Reshaping a minibinder for a DUF2190 family protein

The starting design is a 69-residue minibinder with two strands and a helix, modelled against a DUF2190 family protein from Bacillota.

Target sequence: MIQLAFTFAQNSLNNTMDTYDLAISINPTTPIINDVMEVGQVVAGTIAVANTGLVNAGVYLTADWGPSTGTTDRESTLLANALAVSVFISGATPTQSYIGNLIGLIDQPVIASLITGNSEVVAISVAIPDDRSGPTLLGKAVNTDFVFVAVSVA

Starting binder: DDEDEEIRQFRLRLEDDDDAIEGDAQVIRRGRRGGLTEEEKRAREERLERIIERWQRRAVEMAEERRRQ

In silico complex, binder last:
């Protein structure tokens, strides 16, 4: 068994003394539950990304992973390389914005221009393909944060 | 079910000149709130800081690309 820990928890850190024209909110529509995965199993979650600000924004996604307790740096890298990830954006023109592995999900442009007042749903799925699940990864785990970077566009 | 969210906002500046602002950026990290050791928490924060630093550098590239177009 390969352990996969994707969780989402909400905790706002905004300071109201500074104001920005750019404001993006993220609302999970389904949580990605920490689950024990078997080969061929897919774990998926969805996140609504809304532009609540005054300027349009490009949105980029990074999976920020690291070893969980009991997993070495090398083992976590092997696991991040083995985990197949796809990202799908539903909207007026549905697209698959990323297909690859967890280690390659870096600064991927998931929403090219999120218009002020609009919302898009980001669907993330993770799987362990049959040809990547060797015994050296049994009982190993990564912890993964999903990092959204929104950047104002003209 | 225990997830947290950390939000960082900053100006994308091309140089030390306060008048050279390219735009705004917002970084939102979503991840697990509990069950991490102190070492794991420290590593998580270090990785987030590196992501922010990378995007600050990338702002220069994006501004140069826009000027060429």
């Amino acid at each position: 068994m390969i352990q996969l820990a994707f969780t989402f928890a909400q905790n706002s850190l905004n300071n109201t003394m500074d104001t920005y024209d750019l404001a993006i909110s993220i609302n999970p529509t389904t949580p990605i539950i920490n689950d024990v995965m078997e080969v061929g199993q897919v774990v998926a979650g969805t996140i609504a990304v809304a532009n609540t600000g005054l300027v349009n924004a490009g949105v980029y996604l990074t999976a920020d992973w690291g070893p969980s307790t009991g997993t070495t740096d090398r083992e976590s890298t092997l696991l991040a390389n083995a985990l197949a990830v796809s990202v799908f954006i539903s909207g007026a023109t549905p697209t698959q914005s990323y297909i690859g592995n967890l280690i390659g999900l870096i600064d991927q442009p998931v929403i090219a221009s999120l218009i002020t007042g609009n919302s898009e749903v980001v669907a993330i799925s993770v799987a362990i393909p049959d040809d990547r699940s060797g015994p050296t990864l049994l009982g190993k785990a990564v912890n993964t944060d999903f990092v959204f970077v929104a950047v104002s566009v003209a | 079910d225990d997830e947290d969210e950390e939000i960082r906002q900053f100006r994308l500046r091309l140089e030390d000149d306060d008048d050279a602002i390219e735009g705004d950026a917002q970084v939102i990290r979503r991840g697990r709130r509990g069950g991490l050791t102190e070492e794991e928490k420290r590593a998580r924060e270090e990785r987030l800081e590196r992501i922010i630093e990378r995007w600050q550098r990338r702002a220069v590239e994006m501004a140069e690309e826009r000027r060429r177009q």

The binder's second strand pairs with the target's strand from Phe146 to Ser152, while its first strand lies near the target's Ala9 and Tyr20. Its helix forms salt bridges with the target's Asp64, Asp107 and Asp145. All structures and binding outcomes here are computed, and none is measured. Each round makes replacements in the baseline, the best binder so far.

What does D4Y/E5R do? The binder's Asp4 grazes the target's Ala9 and Asn11, and its Glu5 rests on the target's Gln10 and Asn11. Predicted stability is about unchanged, so the baseline stays. Tyr4 finds no lasting partner, while Arg5 hydrogen-bonds to the target's Ile26 backbone, perhaps just trading one contact for another.

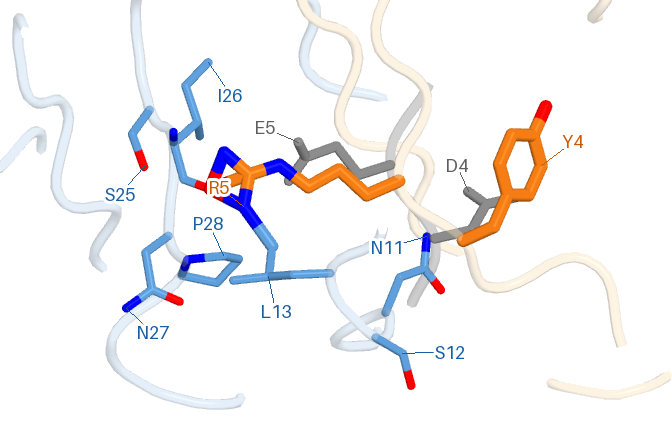
D4Y/E5R near the target's Asn11 and Ile26, with old side chains gray, new ones orange and target residues blue. Throughout, dashed lines are the polar contacts of just the one model drawn; only those that persist from model to model count as bonds in the text.

How does E6T fare? The binder's Glu6 has no steady contact with the target. The variant matches the baseline in silico and is set aside. Thr6 makes no lasting contact either, which probably explains the tie.

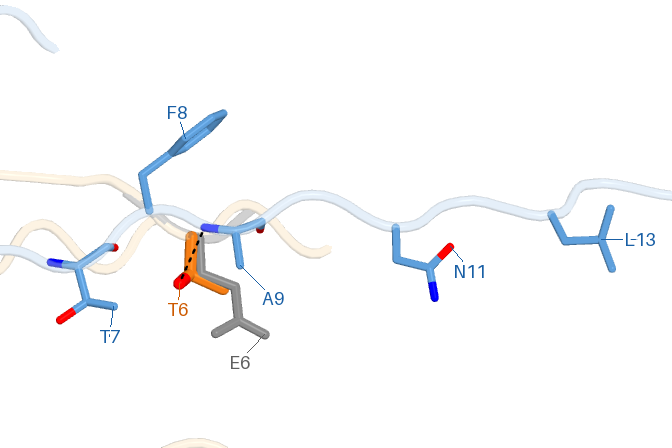
E6T with the target's Phe8, Ala9 and Asn11.

What follows from F10L/L12E? The binder's Phe10 and Leu12 brush the target's Tyr20 and Val151, respectively. The pair is predicted to destabilize the complex and is dropped. The binder sits differently, with neither new residue engaged. Less hydrophobic bulk on this strand may be responsible.

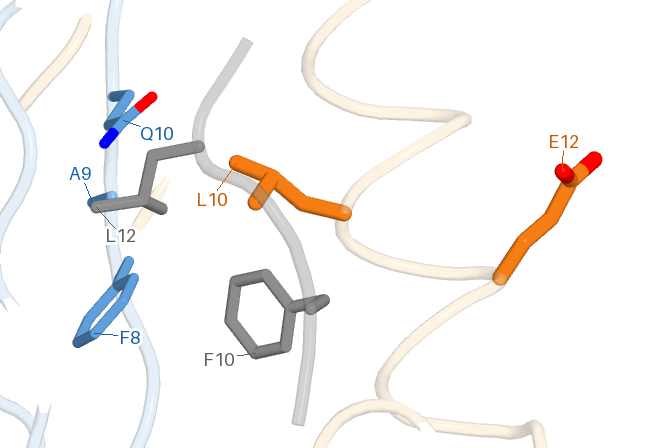
F10L/L12E, with the designs superposed, near the target's Phe8, Ala9 and Gln10.

What about G31F/R47E? The binder's Gly31 lies lightly against the target's Thr7, Ala9, Thr144 and Asp145, and its Arg47 forms a salt bridge with the target's Asp64. This variant underperforms badly in silico and is discarded. No reliable binding arrangement emerges. Glu47 could repel that aspartate, or Phe31 could crowd a spot suited to glycine.

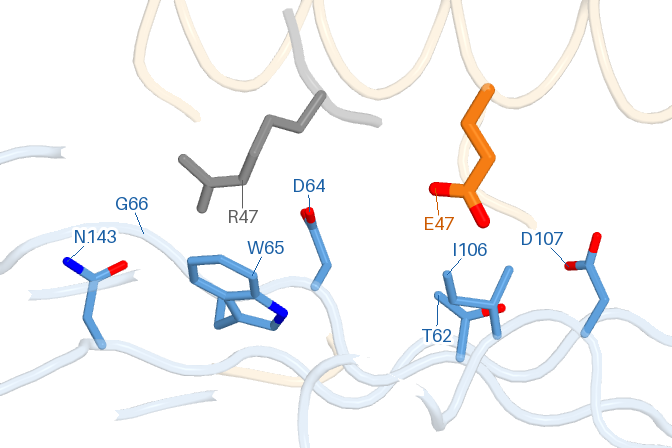
R47E, overlaid on the baseline pose, by the target's Asp64 and Trp65.

Can lysine stand in for arginine in R54K? The binder's Arg54 makes a salt bridge with the target's Asp107. The replacement is predicted to destabilize the complex, so arginine stays. The binder's placement becomes uncertain. Since the charge is unchanged, arginine's longer reach and forked hydrogen-bonding tip probably matter.

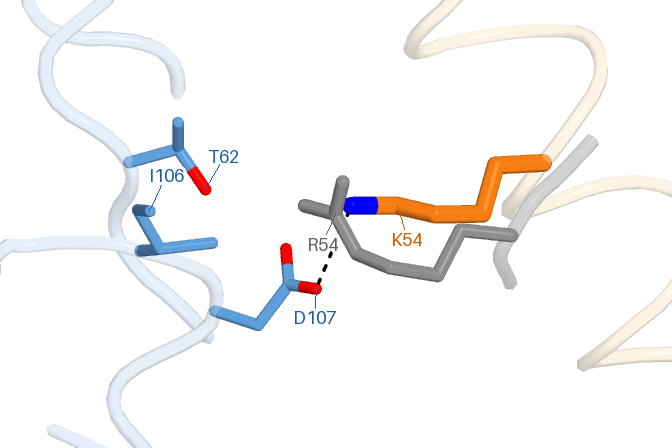
R54K beside the target's Ile106 and Asp107.

What comes of Q26D/R32A? The binder's Gln26 lies across the target's Leu22, Ala23 and Ile24, hydrogen-bonding to the Ile24 backbone, and its Arg32 touches the target's Thr7. In silico the pair underperforms, and it is not kept. The model cannot place it with confidence. A short, charged aspartate may suit that nonpolar patch poorly, though losing Arg32 could also contribute.

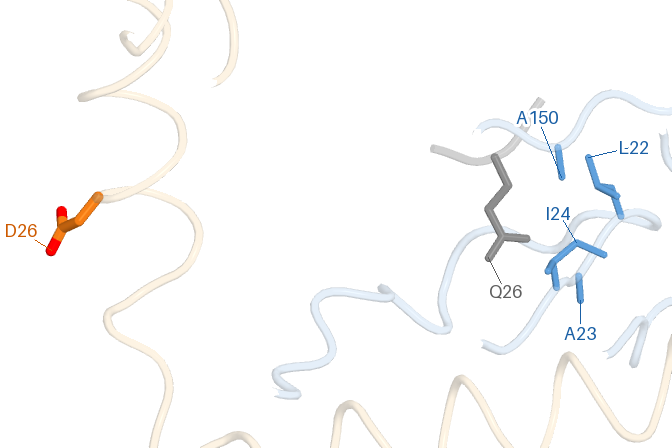
Q26D, overlaid on the baseline pose, by the target's Leu22, Ala23 and Ile24.

How does E6V/Q26M compare? The binder's Glu6 has no regular partner, and its Gln26 covers the patch just described while pairing with the target's Ala150 backbone. Together the replacements are predicted to stabilize the complex, and they enter the baseline. Val6 stays clear of the target. Met26 gives up the hydrogen bond to the target's Ile24 but keeps the strand pairing and rests on the target's Ala23 and Ile24. A flexible hydrophobic chain plausibly fits there, although neither replacement is tested alone.

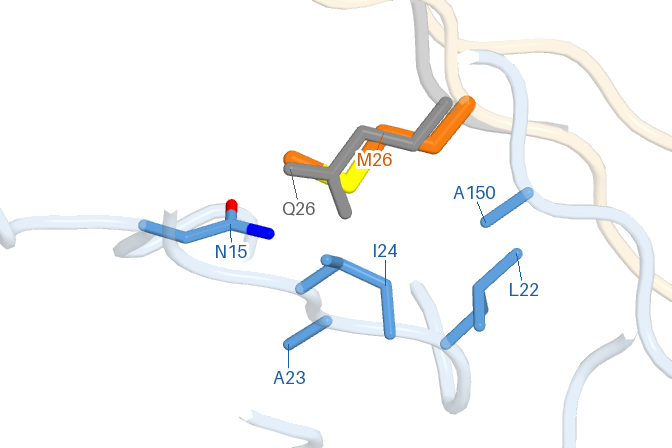
Q26M with the target's Ala23, Ile24 and Ala150.

What happens with R66F? In this baseline, the binder's Arg66 hydrogen-bonds to the target's Ser152 backbone and leans on the target's Val153. The variant underperforms in silico and is left behind. Phe66 holds no steady contact, and its ring cannot supply the hydrogen bond, a likely cause.

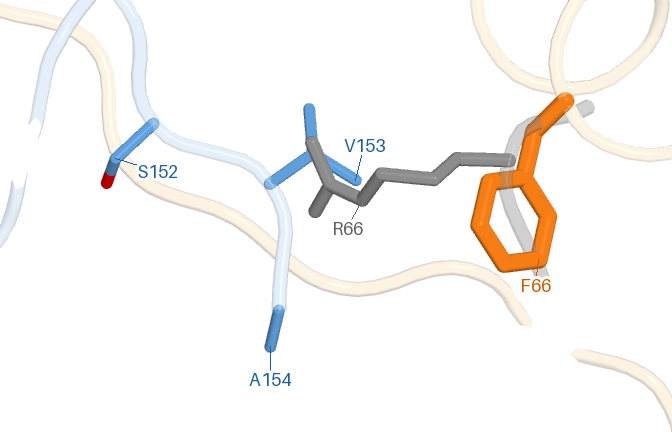
R66F near the target's Ser152, Val153 and Ala154.

And A25E/R66F? The binder's Ala25 skims the target's Leu22, Ala150 and Val151, while its Arg66 holds the target's Ser152 backbone. Strong destabilization is predicted, and the baseline stands. No dependable pose is found. The drop exceeds that of R66F alone, suggesting that Glu25 adds a cost by bringing bulk and charge into nonpolar surroundings.

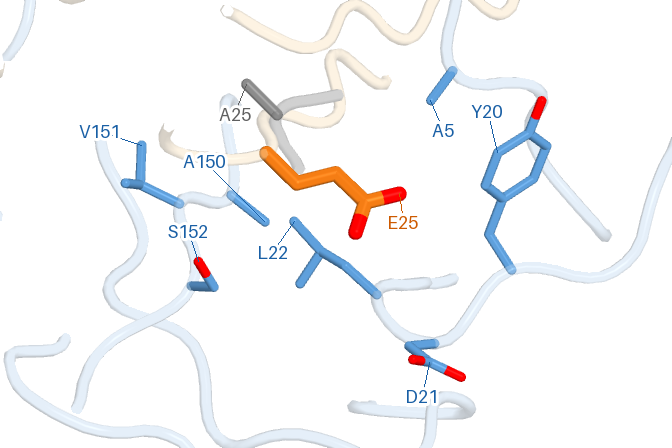
A25E among the target's Leu22, Ala150 and Val151.

Where does E3D/R30L lead? The binder's Glu3 touches the target's Ala9 and Gln10. Its Arg30 hydrogen-bonds to both of their backbones and lies on the target's Asn11, Ile26 and Pro28. The pair performs about like the baseline in silico and is not adopted. Asp3 loses contact, while Leu30 nestles among the target's Phe8, Ile26, Pro28, Ile47 and Phe148. Added hydrophobic packing may offset the lost hydrogen bonds.

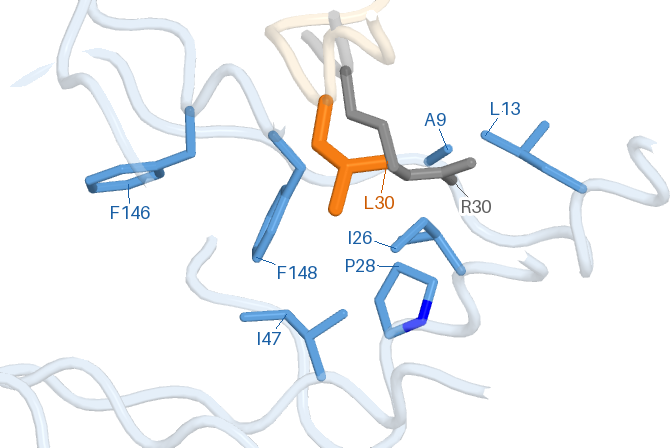
R30L with the target's Ile26, Pro28, Ile47 and Phe148.

What is the effect of E3Q/W55S? The binder's Glu3 meets the target's Ala9 and Gln10. Its Trp55 spans the target's Tyr60, Val149 and Val151 and hydrogen-bonds to the target's Asp107. The variant falls far short in silico and is rejected. Its position on the target is unresolved. Serine cannot fill the space of an indole ring, making W55S the likelier cause, though E3Q is not separated from it.

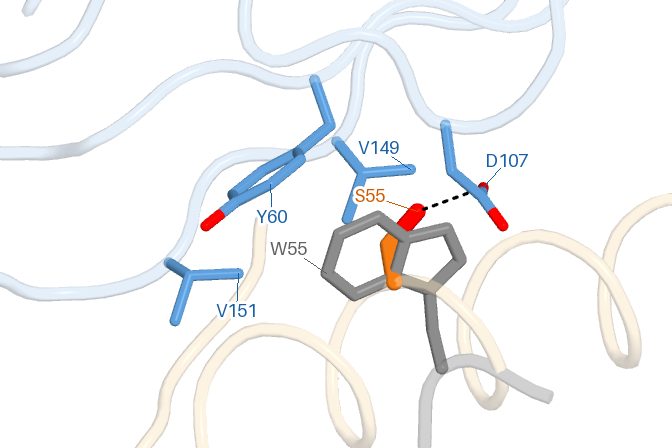
W55S facing the target's Tyr60, Asp107, Val149 and Val151.

How does the complex respond to L12A/G31K? The binder's Leu12 just reaches the target's Val151 and Ser152, and its Gly31 grazes the target's Thr7, Ala9 and Asp145. The pair is predicted to destabilize it greatly and is dropped. Again there is no trustworthy pose. Such faint contacts explain little, but Leu12 may support the fold, or position 31 may lack room for a side chain.

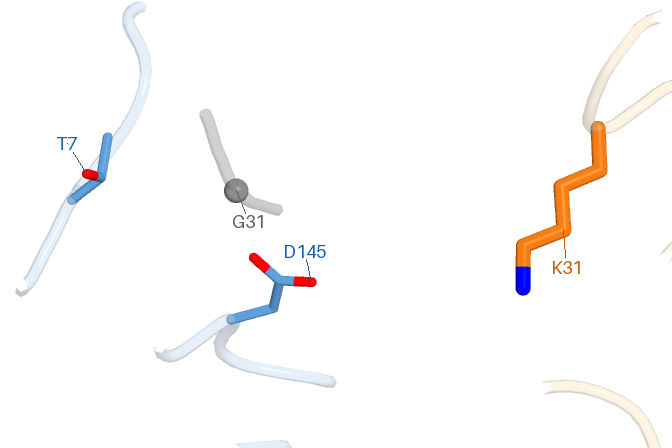
G31K, overlaid on the baseline pose, near the target's Thr7 and Asp145.

What does R11K bring? The binder's Arg11 hydrogen-bonds to the target's Thr19 backbone and rests on the target's Tyr20. Lysine outperforms it in silico and joins the baseline. Lys11 keeps both contacts and also touches the target's Asp18, so its slimmer tip may fit this loop better.

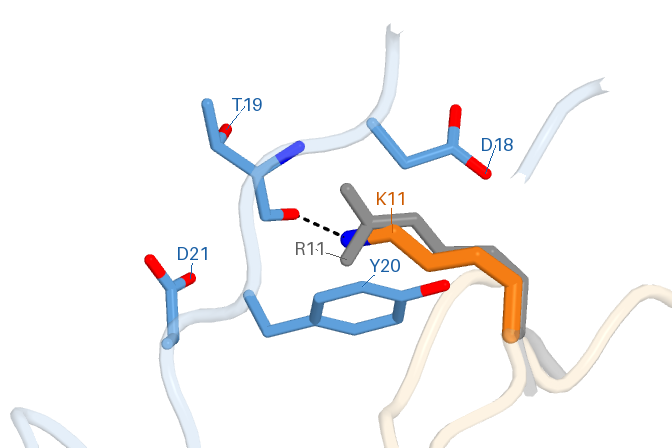
R11K along the target's Asp18, Thr19 and Tyr20.

What happens with R32Y? The binder's Arg32 now only brushes the target's Asp145. A large destabilization is predicted, and arginine is retained. Tyr32 finds no stable partner, and the binder shifts, losing contacts with the target's Thr19 and Tyr20. Positive charge near this acidic surface may help position it, though the direct contact is too slight to explain much.

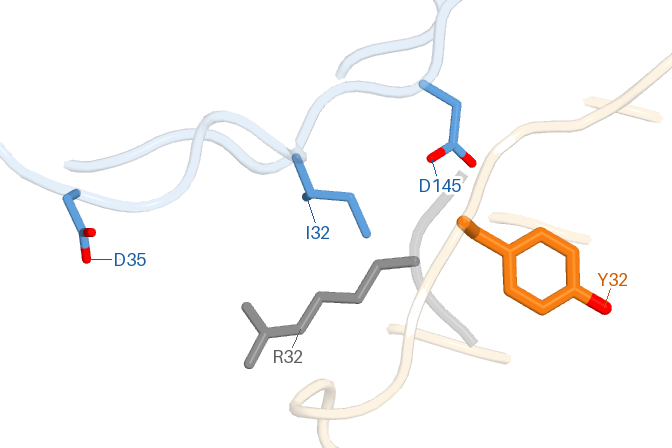
R32Y near the target's Ile32, Asp35 and Asp145.

How does G23L/R30I perform? The binder's Gly23 hardly meets the target's Ser152, while its Arg30 lies on the target's Ile26 and Pro28. The pair outperforms the baseline by a wide margin in silico and is carried forward. Leu23 reaches the target's Val151, and Ile30 sits against the target's Ile26 and Ile32, still pairing with its Phe146 backbone. The binder's first strand also gains backbone pairing with the target's Thr7 and Ala9. Hydrophobic packing and added strand pairing probably both help, but the credit cannot be divided between the replacements.

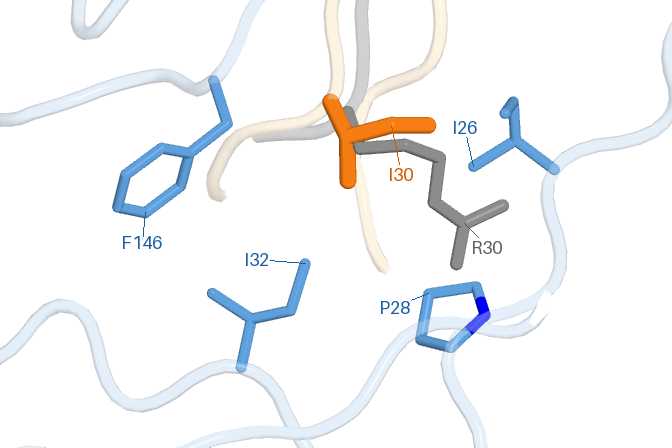
R30I with the target's Ile26, Pro28, Ile32 and Phe146.

What does Q9I change? The binder's Gln9 pairs with the target's Ala9 backbone, rests on its Tyr20 and hydrogen-bonds to its Leu22 backbone. Predicted stability holds roughly level, so glutamine stays. The pose shifts, leaving Ile9 only grazing the target's Phe8 and Val147. New packing of the binder's Val6 on the target's Ile26 and Pro28 may compensate.

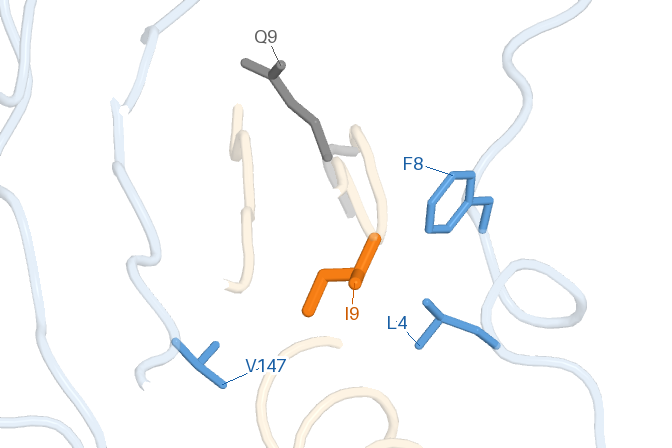
Q9I, with the designs superposed, near the target's Leu4, Phe8 and Val147.

The best design overall carries E6V/R11K/G23L/Q26M/R30I. It far outperforms the start in silico, with a confidently predicted interface.

Final binder: DDEDEVIRQFKLRLEDDDDAIELDAMVIRIGRRGGLTEEEKRAREERLERIIERWQRRAVEMAEERRRQ

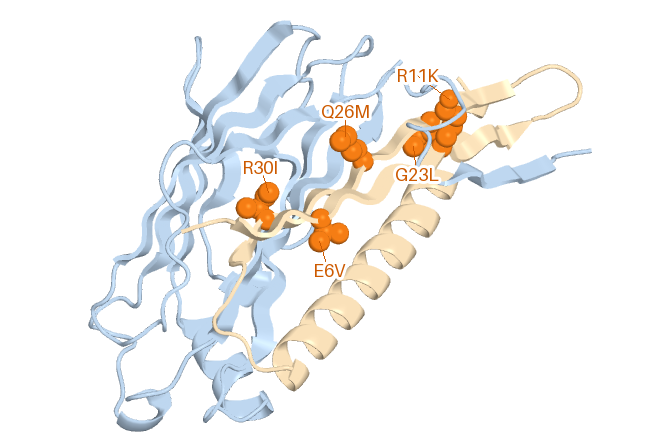
The final complex, with the target pale blue, the binder pale orange and side chains that differ from the start as orange spheres.

The predictions favor a binder that pairs with two target strands, Gln3 to Ala9 and Phe146 to Ser152, and covers the nonpolar surface beside them. The best design has hydrophobic side chains at binder positions 23, 26 and 30. Its Phe10, Leu12 and Leu14 cover the target's Ile2, Leu4, Phe6 and Phe8, and its Trp55 spans the target's Tyr60, Val149 and Val151.

Around that core, the models favor arginine at binder positions 47 and 54, facing the target's Asp64 and Asp107, along with arginine at 32 and 66 and lysine at 11. They argue against lysine at 54, tyrosine at 32 and phenylalanine at 66. On less direct evidence from paired replacements, they also discourage acidic residues at binder positions 12, 25, 26 and 47, bulk at Gly31, and shrinking Leu12 or Trp55.